Target, a BON domain-containing protein: MSNFDFQLAYTIKPHTARDDADAAQARVHLRENLGLDTVEHIETTLLGTVELKGSTLAERKLEAEKLIHEYIHNALKQLRVLSTVKFYGSLMVNGLGPAIRFDILPK

Starting design, a 67-residue minibinder: MSESDRKNEEAWELYMRDKNRVKREAAESGEELTTKEIRKLAGGKSAPLFKEAHEAFGREVEELEAQ

The binder lays two helices across the target's strands and nearby loops. Helix 1 covers target Asp5, Phe6, Gln7, Met92 and Asn94. Helix 2 runs from target Asp37 past Ile42 to Tyr88 and the basic side chains of Lys13 and Lys86, and both helices reach target Arg101.

All structures and outcomes here come from computed models and comparisons between them, not from measurement. Each design is built on the best design so far, and its substitutions carry forward only if it improves on that design.

## Design 1: Val61Met

If the binder undergoes Val61Met, its complex with the target is predicted to form less readily. Binder Val61, on helix 2, sits against target Thr11, Lys13 and Tyr88. With methionine there is no reliable placement of the binder, so it is only an inference that the longer side chain fits this spot poorly.

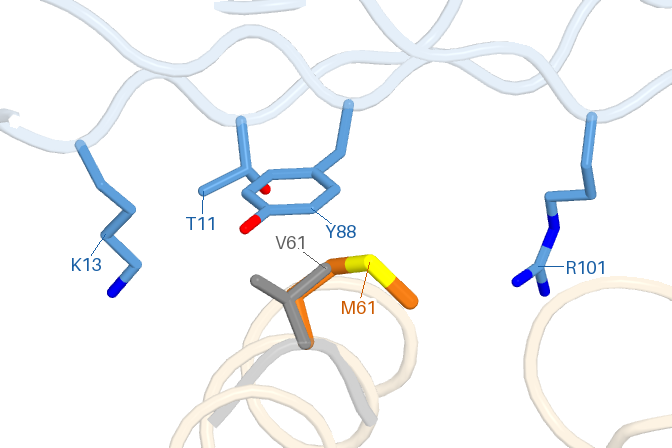
Val61Met beside target Thr11, Lys13, Tyr88 and Arg101, with the old side chain gray, the new one orange and target residues blue. Dashes in these pictures mark polar contacts in a single prediction; some don't hold up in repeat predictions, and the text doesn't count them.

## Design 2: Met16Gln

With Met16Gln, the binder is predicted to bind about as before. This helix 1 side chain trades a contact with target Asp5 for one with Asn94. One apparently serves about as well as the other, and Met16 stays.

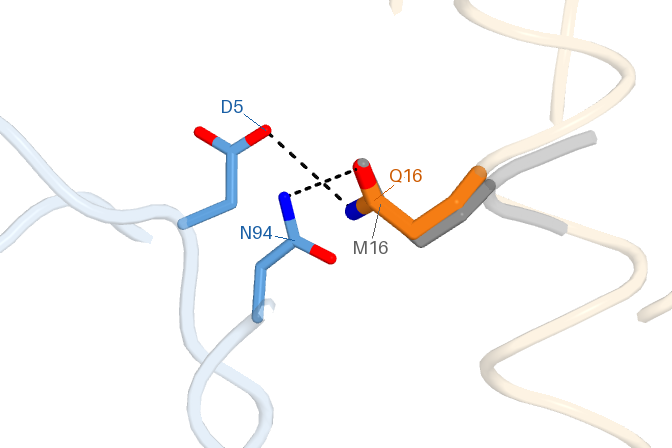
Met16Gln with target Asp5 and Asn94.

## Design 3: Asp5His + Phe50Leu + Glu65Trp

The set Asp5His + Phe50Leu + Glu65Trp is predicted to underperform the best design so far. It removes the acids behind the salt bridges from binder Asp5 to target Arg101 and from binder Glu65 to target Lys13 and Lys86. Binder Phe50 also gives up the ring resting on target Gln7 and Val39. The new complex is too uncertain to show which change matters.

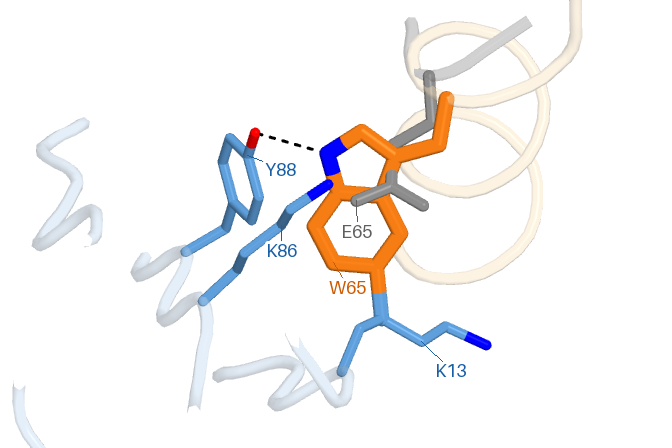
Glu65Trp with target Lys13, Lys86 and Tyr88.

## Design 4: Val61Trp + Glu65Phe

If the binder takes Val61Trp + Glu65Phe, the complex is expected to form far less readily. Both original residues touch target Lys13 and Tyr88, and the substituted binder finds no dependable position. Large rings may crowd this patch, and phenylalanine cannot make glutamate's salt bridges, but the two effects cannot be separated.

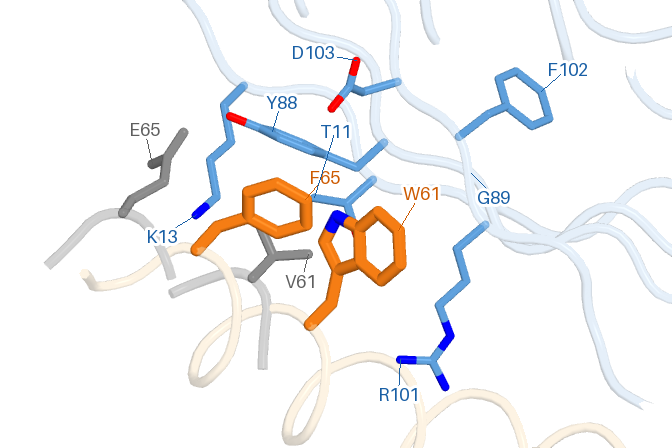
Val61Trp + Glu65Phe amid target Thr11, Lys13, Tyr88 and Arg101.

## Design 5: His54Ala

Carrying His54Ala, the binder is predicted to bind more readily. Binder His54, on helix 2, lies against target Thr44 and hydrogen bonds to it, whereas alanine only grazes target Ile42, Thr44 and Thr45. The contacts do not explain the gain, though a small side chain may let the helix settle more comfortably. Ala54 is kept.

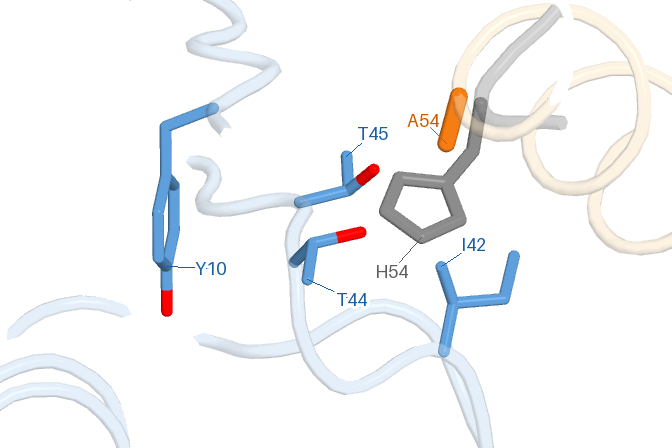
His54Ala near target Tyr10, Ile42, Thr44 and Thr45.

## Design 6: Ser2Asn + Met16Ala + Val61Ile

Ser2Asn + Met16Ala + Val61Ile falls short of the best design so far in the predictions. Binder position 2, in a loop, loses its hydrogen bond to target Arg101, and Ala16 no longer reaches target Asn94. Binder Trp12 also comes away from target Met92. Ile61 keeps valine's contacts with target Thr11 and Tyr88, so the visible losses lie elsewhere, although no substitution is isolated.

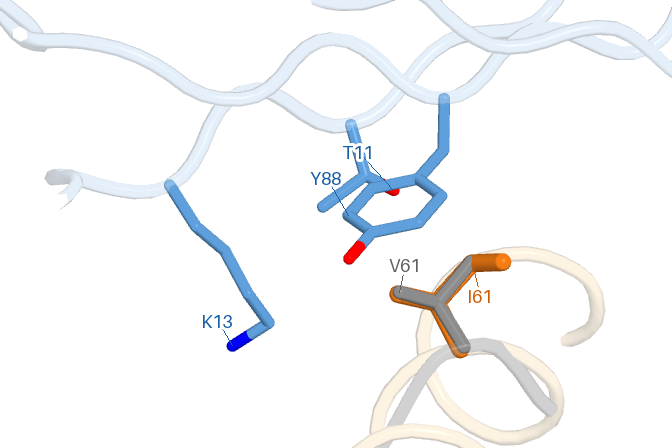
Val61Ile with target Thr11, Lys13 and Tyr88.

## Design 7: Asp5Glu + Arg39Lys + Phe57Gln

After Asp5Glu + Arg39Lys + Phe57Gln, the complex is predicted to form far less readily. Beforehand, binder Asp5 pairs with target Arg101, and binder Arg39 bridges to target Asp5 and Asp37 while hydrogen bonding to the Gly48 backbone. Binder Phe57 covers target Ala9, Tyr10, Tyr88, Gly89, Ser90 and Arg101.

No trustworthy arrangement emerges afterward. Every charge is preserved, so the cost plausibly lies in the missing ring, the altered reach and shape of the charged groups, or both.

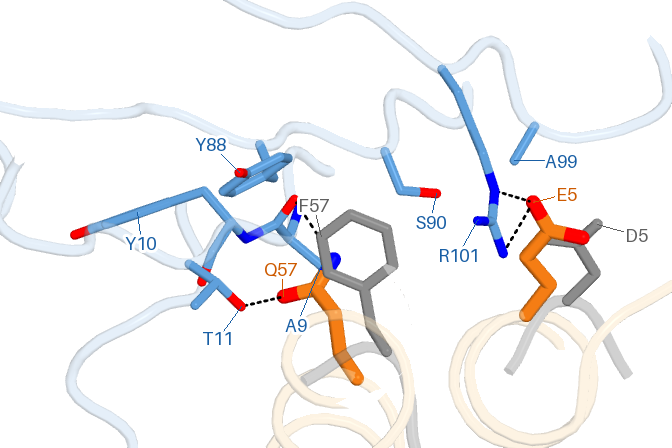
Phe57Gln + Asp5Glu among target Ala9, Tyr10, Tyr88, Ser90 and Arg101.

## Design 8: Trp12Phe

With Trp12Phe, the binder is expected to bind more readily. On helix 1, phenylalanine retains tryptophan's contacts with target Asp5, Phe6, Gln7, Met92 and Asn94 and adds Val93. The smaller ring seems to seat better in this patch, and Phe12 carries forward.

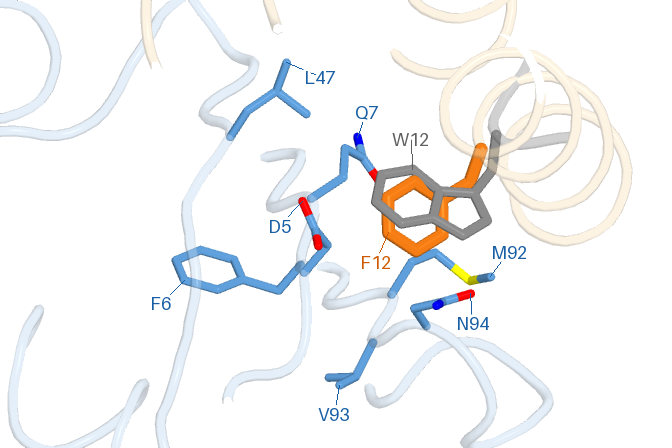
Trp12Phe among target Asp5, Phe6, Gln7, Met92, Val93 and Asn94.

## Design 9: Phe12Gln + Ala54Gln + Glu65Ala

The set Phe12Gln + Ala54Gln + Glu65Ala is computed to trail the best design so far by a wide margin. It removes the ring lying on target Phe6 and Met92, restores bulk near target Thr44, and drops the acid that engages target Lys86 and Tyr88. Any of these could hurt, and the resulting structure is too doubtful to interpret.

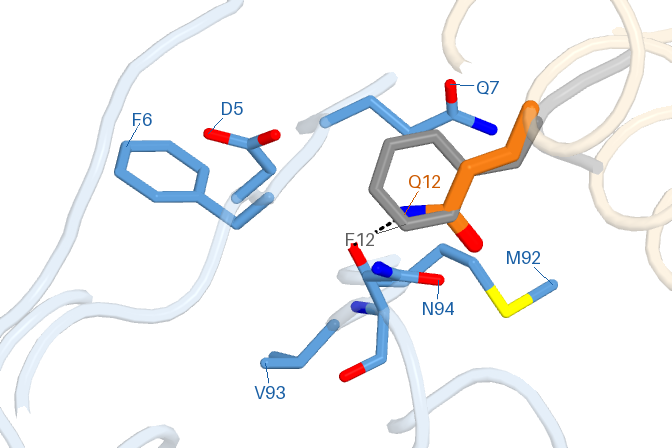
Phe12Gln with target Phe6, Gln7, Met92 and their neighbors.

## Design 10: Lys51Leu

If the binder undergoes Lys51Leu, the complex is predicted to form more readily. Both side chains touch target Ile42 from helix 2, but leucine probably makes a better partner for that nonpolar residue. Elsewhere, binder Asp5 gains a hydrogen bond to target Ser90, and binder Ala47 and Phe50 meet target Glu40 and Thr45, respectively. Leu51 is kept.

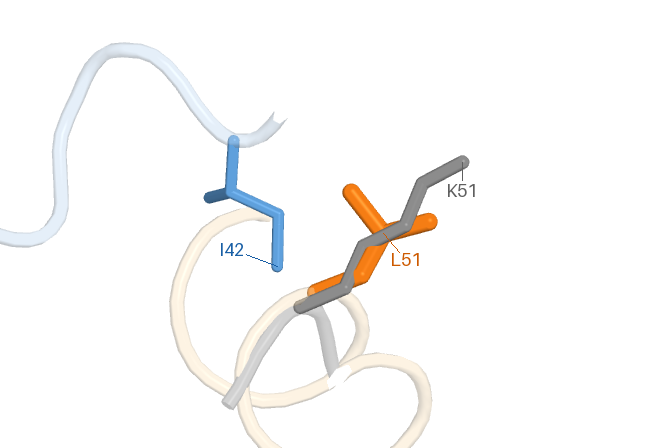
Lys51Leu beside target Ile42.

## Design 11: Asn8Gln + Gly43Thr

Given Asn8Gln + Gly43Thr, the binder is modelled as binding more readily. On helix 1, Asn8 hydrogen bonds only to target Gln7. Glutamine, one carbon longer, keeps that bond, adds bonds to the side chain and backbone of target Ser90, and lies against Met92. On helix 2, Thr43 rests on target Val39, which glycine hardly reached.

Binder Ser4 and Asp5 lose hydrogen bonds, and Phe12 leaves target Val93. Both substitutions carry forward, their separate shares unknown.

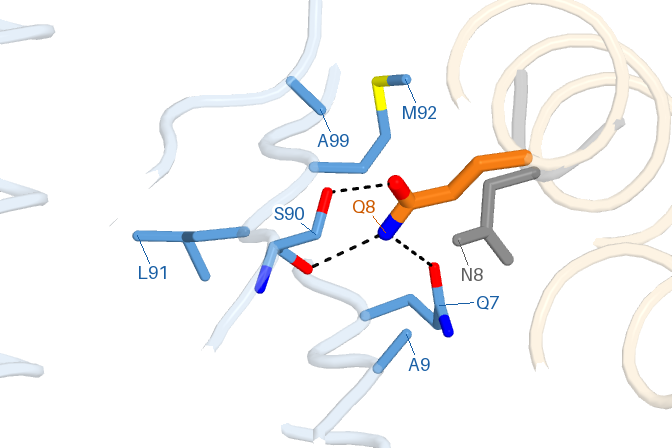
Asn8Gln with target Gln7, Ala9, Ser90 and Met92.

## Design 12: Gln8Trp

Gln8Trp is predicted to underperform the best design so far by a large margin. Tryptophan touches target Gln7, Ala9 and Ser90 but makes none of glutamine's hydrogen bonds. Binder Ser4 regains its bond to target Arg101, which does not compensate. Well-placed polar groups appear to matter more than bulk at binder position 8.

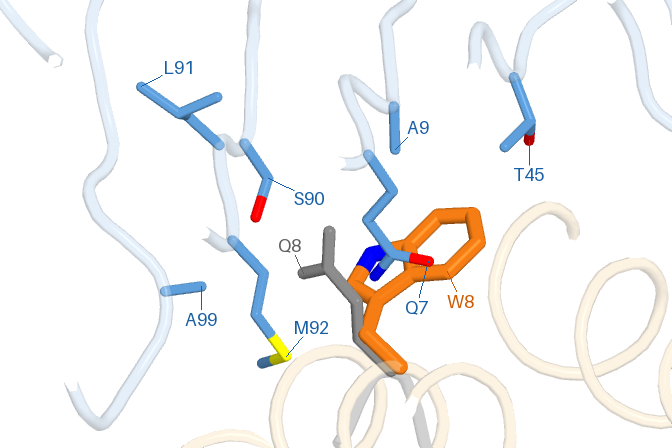
Gln8Trp with target Gln7, Ala9, Ser90 and Met92.

## Design 13: Tyr15Ile + Glu65Arg

If the binder takes Tyr15Ile + Glu65Arg, the complex is expected to form far less readily. On helix 1, Ile15 scarcely reaches target Leu47, where tyrosine rested. Arg65 gives up the salt bridge to target Lys86 and the hydrogen bond to Tyr88, and brings a positive charge near target Lys13 and Lys86. Repulsion is a likely contributor, alongside lost packing here and at binder Gln8, Thr43 and Leu64.

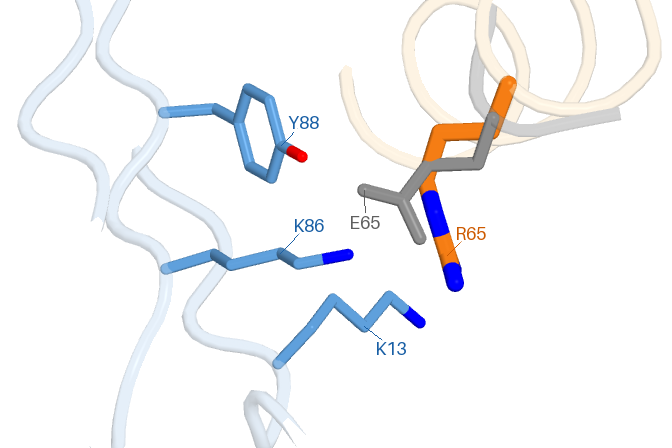
Glu65Arg near target Lys13, Lys86 and Tyr88.

## Design 14: Asp5Ala + Glu9Gln + Lys19Leu

With Asp5Ala + Glu9Gln + Lys19Leu, all on helix 1, the binder is predicted to bind more readily. Ala5 gives up the salt bridge to target Arg101, and Leu19 gives up the one to target Asp5 while still touching it. Gln9 stays against target Met92.

Binder Ser4 recovers its hydrogen bond to target Arg101 and binder Phe12 regains target Val93, while some other packing disappears. The contacts offer no clear explanation, but these salt bridges appear dispensable in this combination. All three substitutions are kept.

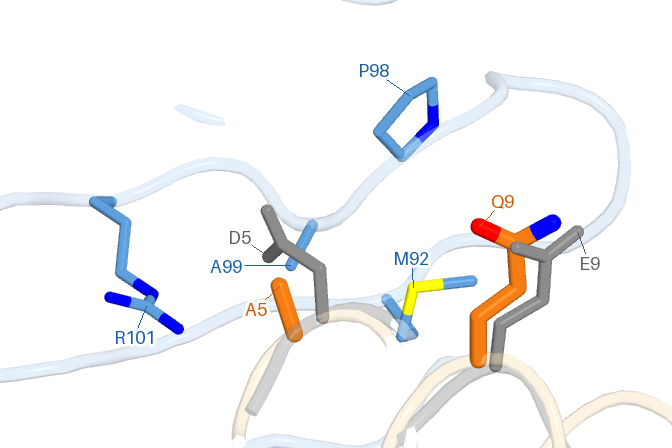
Asp5Ala + Glu9Gln with target Met92, Pro98, Ala99 and Arg101.

## Design 15: Gln8Phe + Phe12Trp

Gln8Phe + Phe12Trp ranks below the best design so far in the predictions. Phe8 contacts target Gln7 and Ala9 but cannot reproduce glutamine's hydrogen bonds. Trp12 gains a hydrogen bond to target Asn94 and contact with target Asp5, but loses Val93. The result agrees with the earlier single substitutions at both positions, without apportioning the cost.

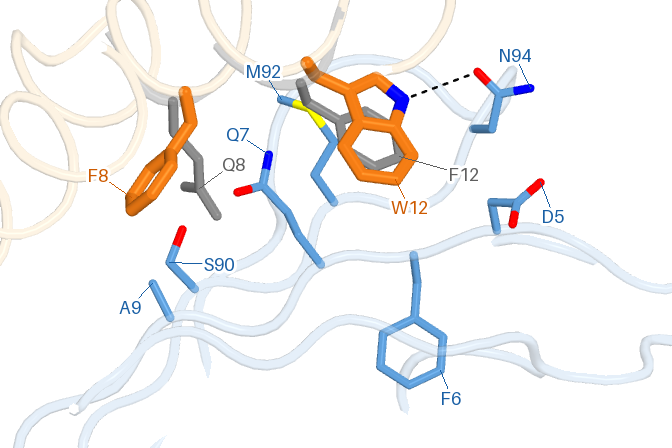
Gln8Phe + Phe12Trp among target Phe6, Gln7, Ala9, Ser90, Met92 and Asn94.

## Design 16: Gln9Tyr + Arg39Asn + Leu51Phe

After Gln9Tyr + Arg39Asn + Leu51Phe, the complex is predicted to form less readily. Tyr9 keeps target Met92 and adds Gly97, and Phe51 stays on target Ile42. The shorter Asn39 replaces the salt bridge to target Asp37 with a hydrogen bond and no longer reaches Leu47 or Gly48. That loss is a plausible but unproven cause. Binder Lys36 and Val61 also lose packing, while Glu65 gains a salt bridge to target Lys13.

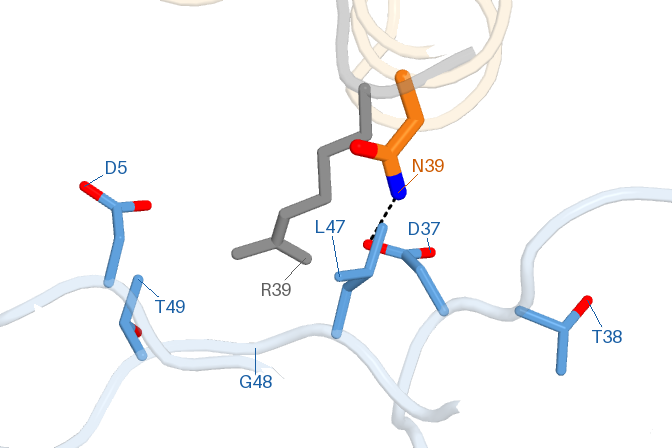
Arg39Asn with target Asp5, Asp37, Leu47 and Gly48.

## Design 17: Leu19Pro + Lys36Glu + Glu65Asp

Carrying Leu19Pro + Lys36Glu + Glu65Asp, the binder is expected to bind far less readily. Pro19 loses touch with target Asp5 and may distort helix 1. Glu36, on helix 2, reverses the charge that paired with target Asp37, and nearby binder Arg39 and Thr43 lose packing. Asp65 makes salt bridges to target Lys13 and Lys86 and still hydrogen bonds to Tyr88, so the other two substitutions look more suspect.

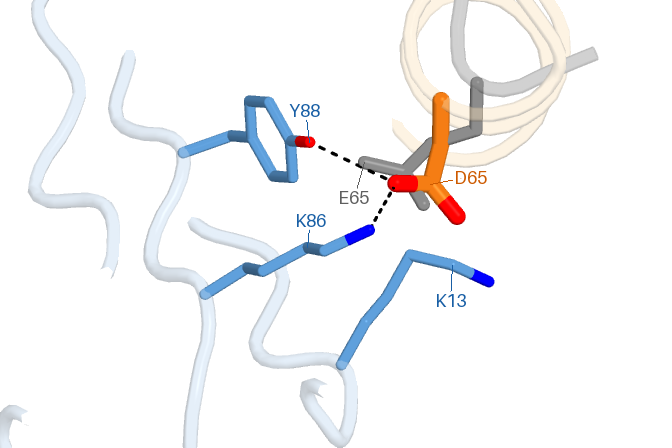
Glu65Asp with target Lys13, Lys86 and Tyr88.

## The best design and what the target favors

Design 14 is the best overall. It carries Asp5Ala + Asn8Gln + Glu9Gln + Trp12Phe + Lys19Leu + Gly43Thr + Lys51Leu + His54Ala and is predicted to far outperform the start, with a confidently modelled interface.

Its sequence: MSESARKQQEAFELYMRDLNRVKREAAESGEELTTKEIRKLATGKSAPLFLEAAEAFGREVEELEAQ

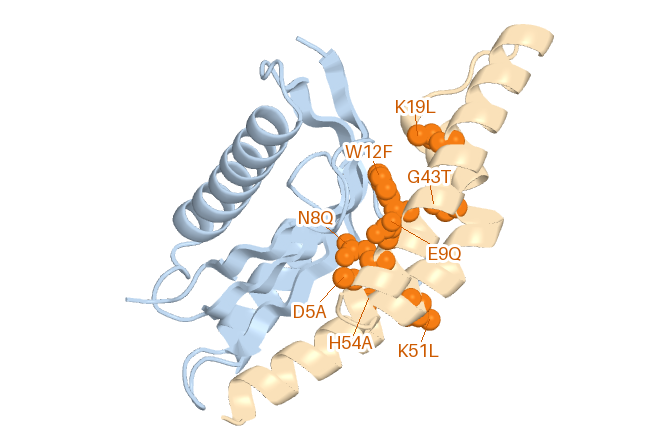
The whole final complex, with the target pale blue, the binder pale orange and side chains that differ from the start as orange spheres.

On binder helix 1, the predictions favor glutamine at position 8, hydrogen bonding to target Gln7 and Ser90, and phenylalanine over tryptophan at position 12, against target Phe6 and Met92. On helix 2, they favor nonpolar leucine at 51, against target Ile42, and small alanine at 54. Compact valine suits position 61, beside target Thr11 and Tyr88. Each of these preferences has support from a single substitution.

Evidence from combined substitutions is less direct. It favors aromatic rings at binder 15 and 57, covering target Leu47 and the strand surface around Tyr88, and threonine at binder 43 against target Val39. It also favors complementary charges along helix 2: binder Lys36 and Arg39 facing target Asp37, and an acid at binder 65 facing target Lys13 and Lys86.

The predictions argue against aromatic side chains at binder 8, larger residues at 54 or 61 and, more tentatively, proline at 19 or reversed charges at 36 and 65. Not every polar contact needs preserving, since designs improve while giving up those at binder 5, 19 and 54.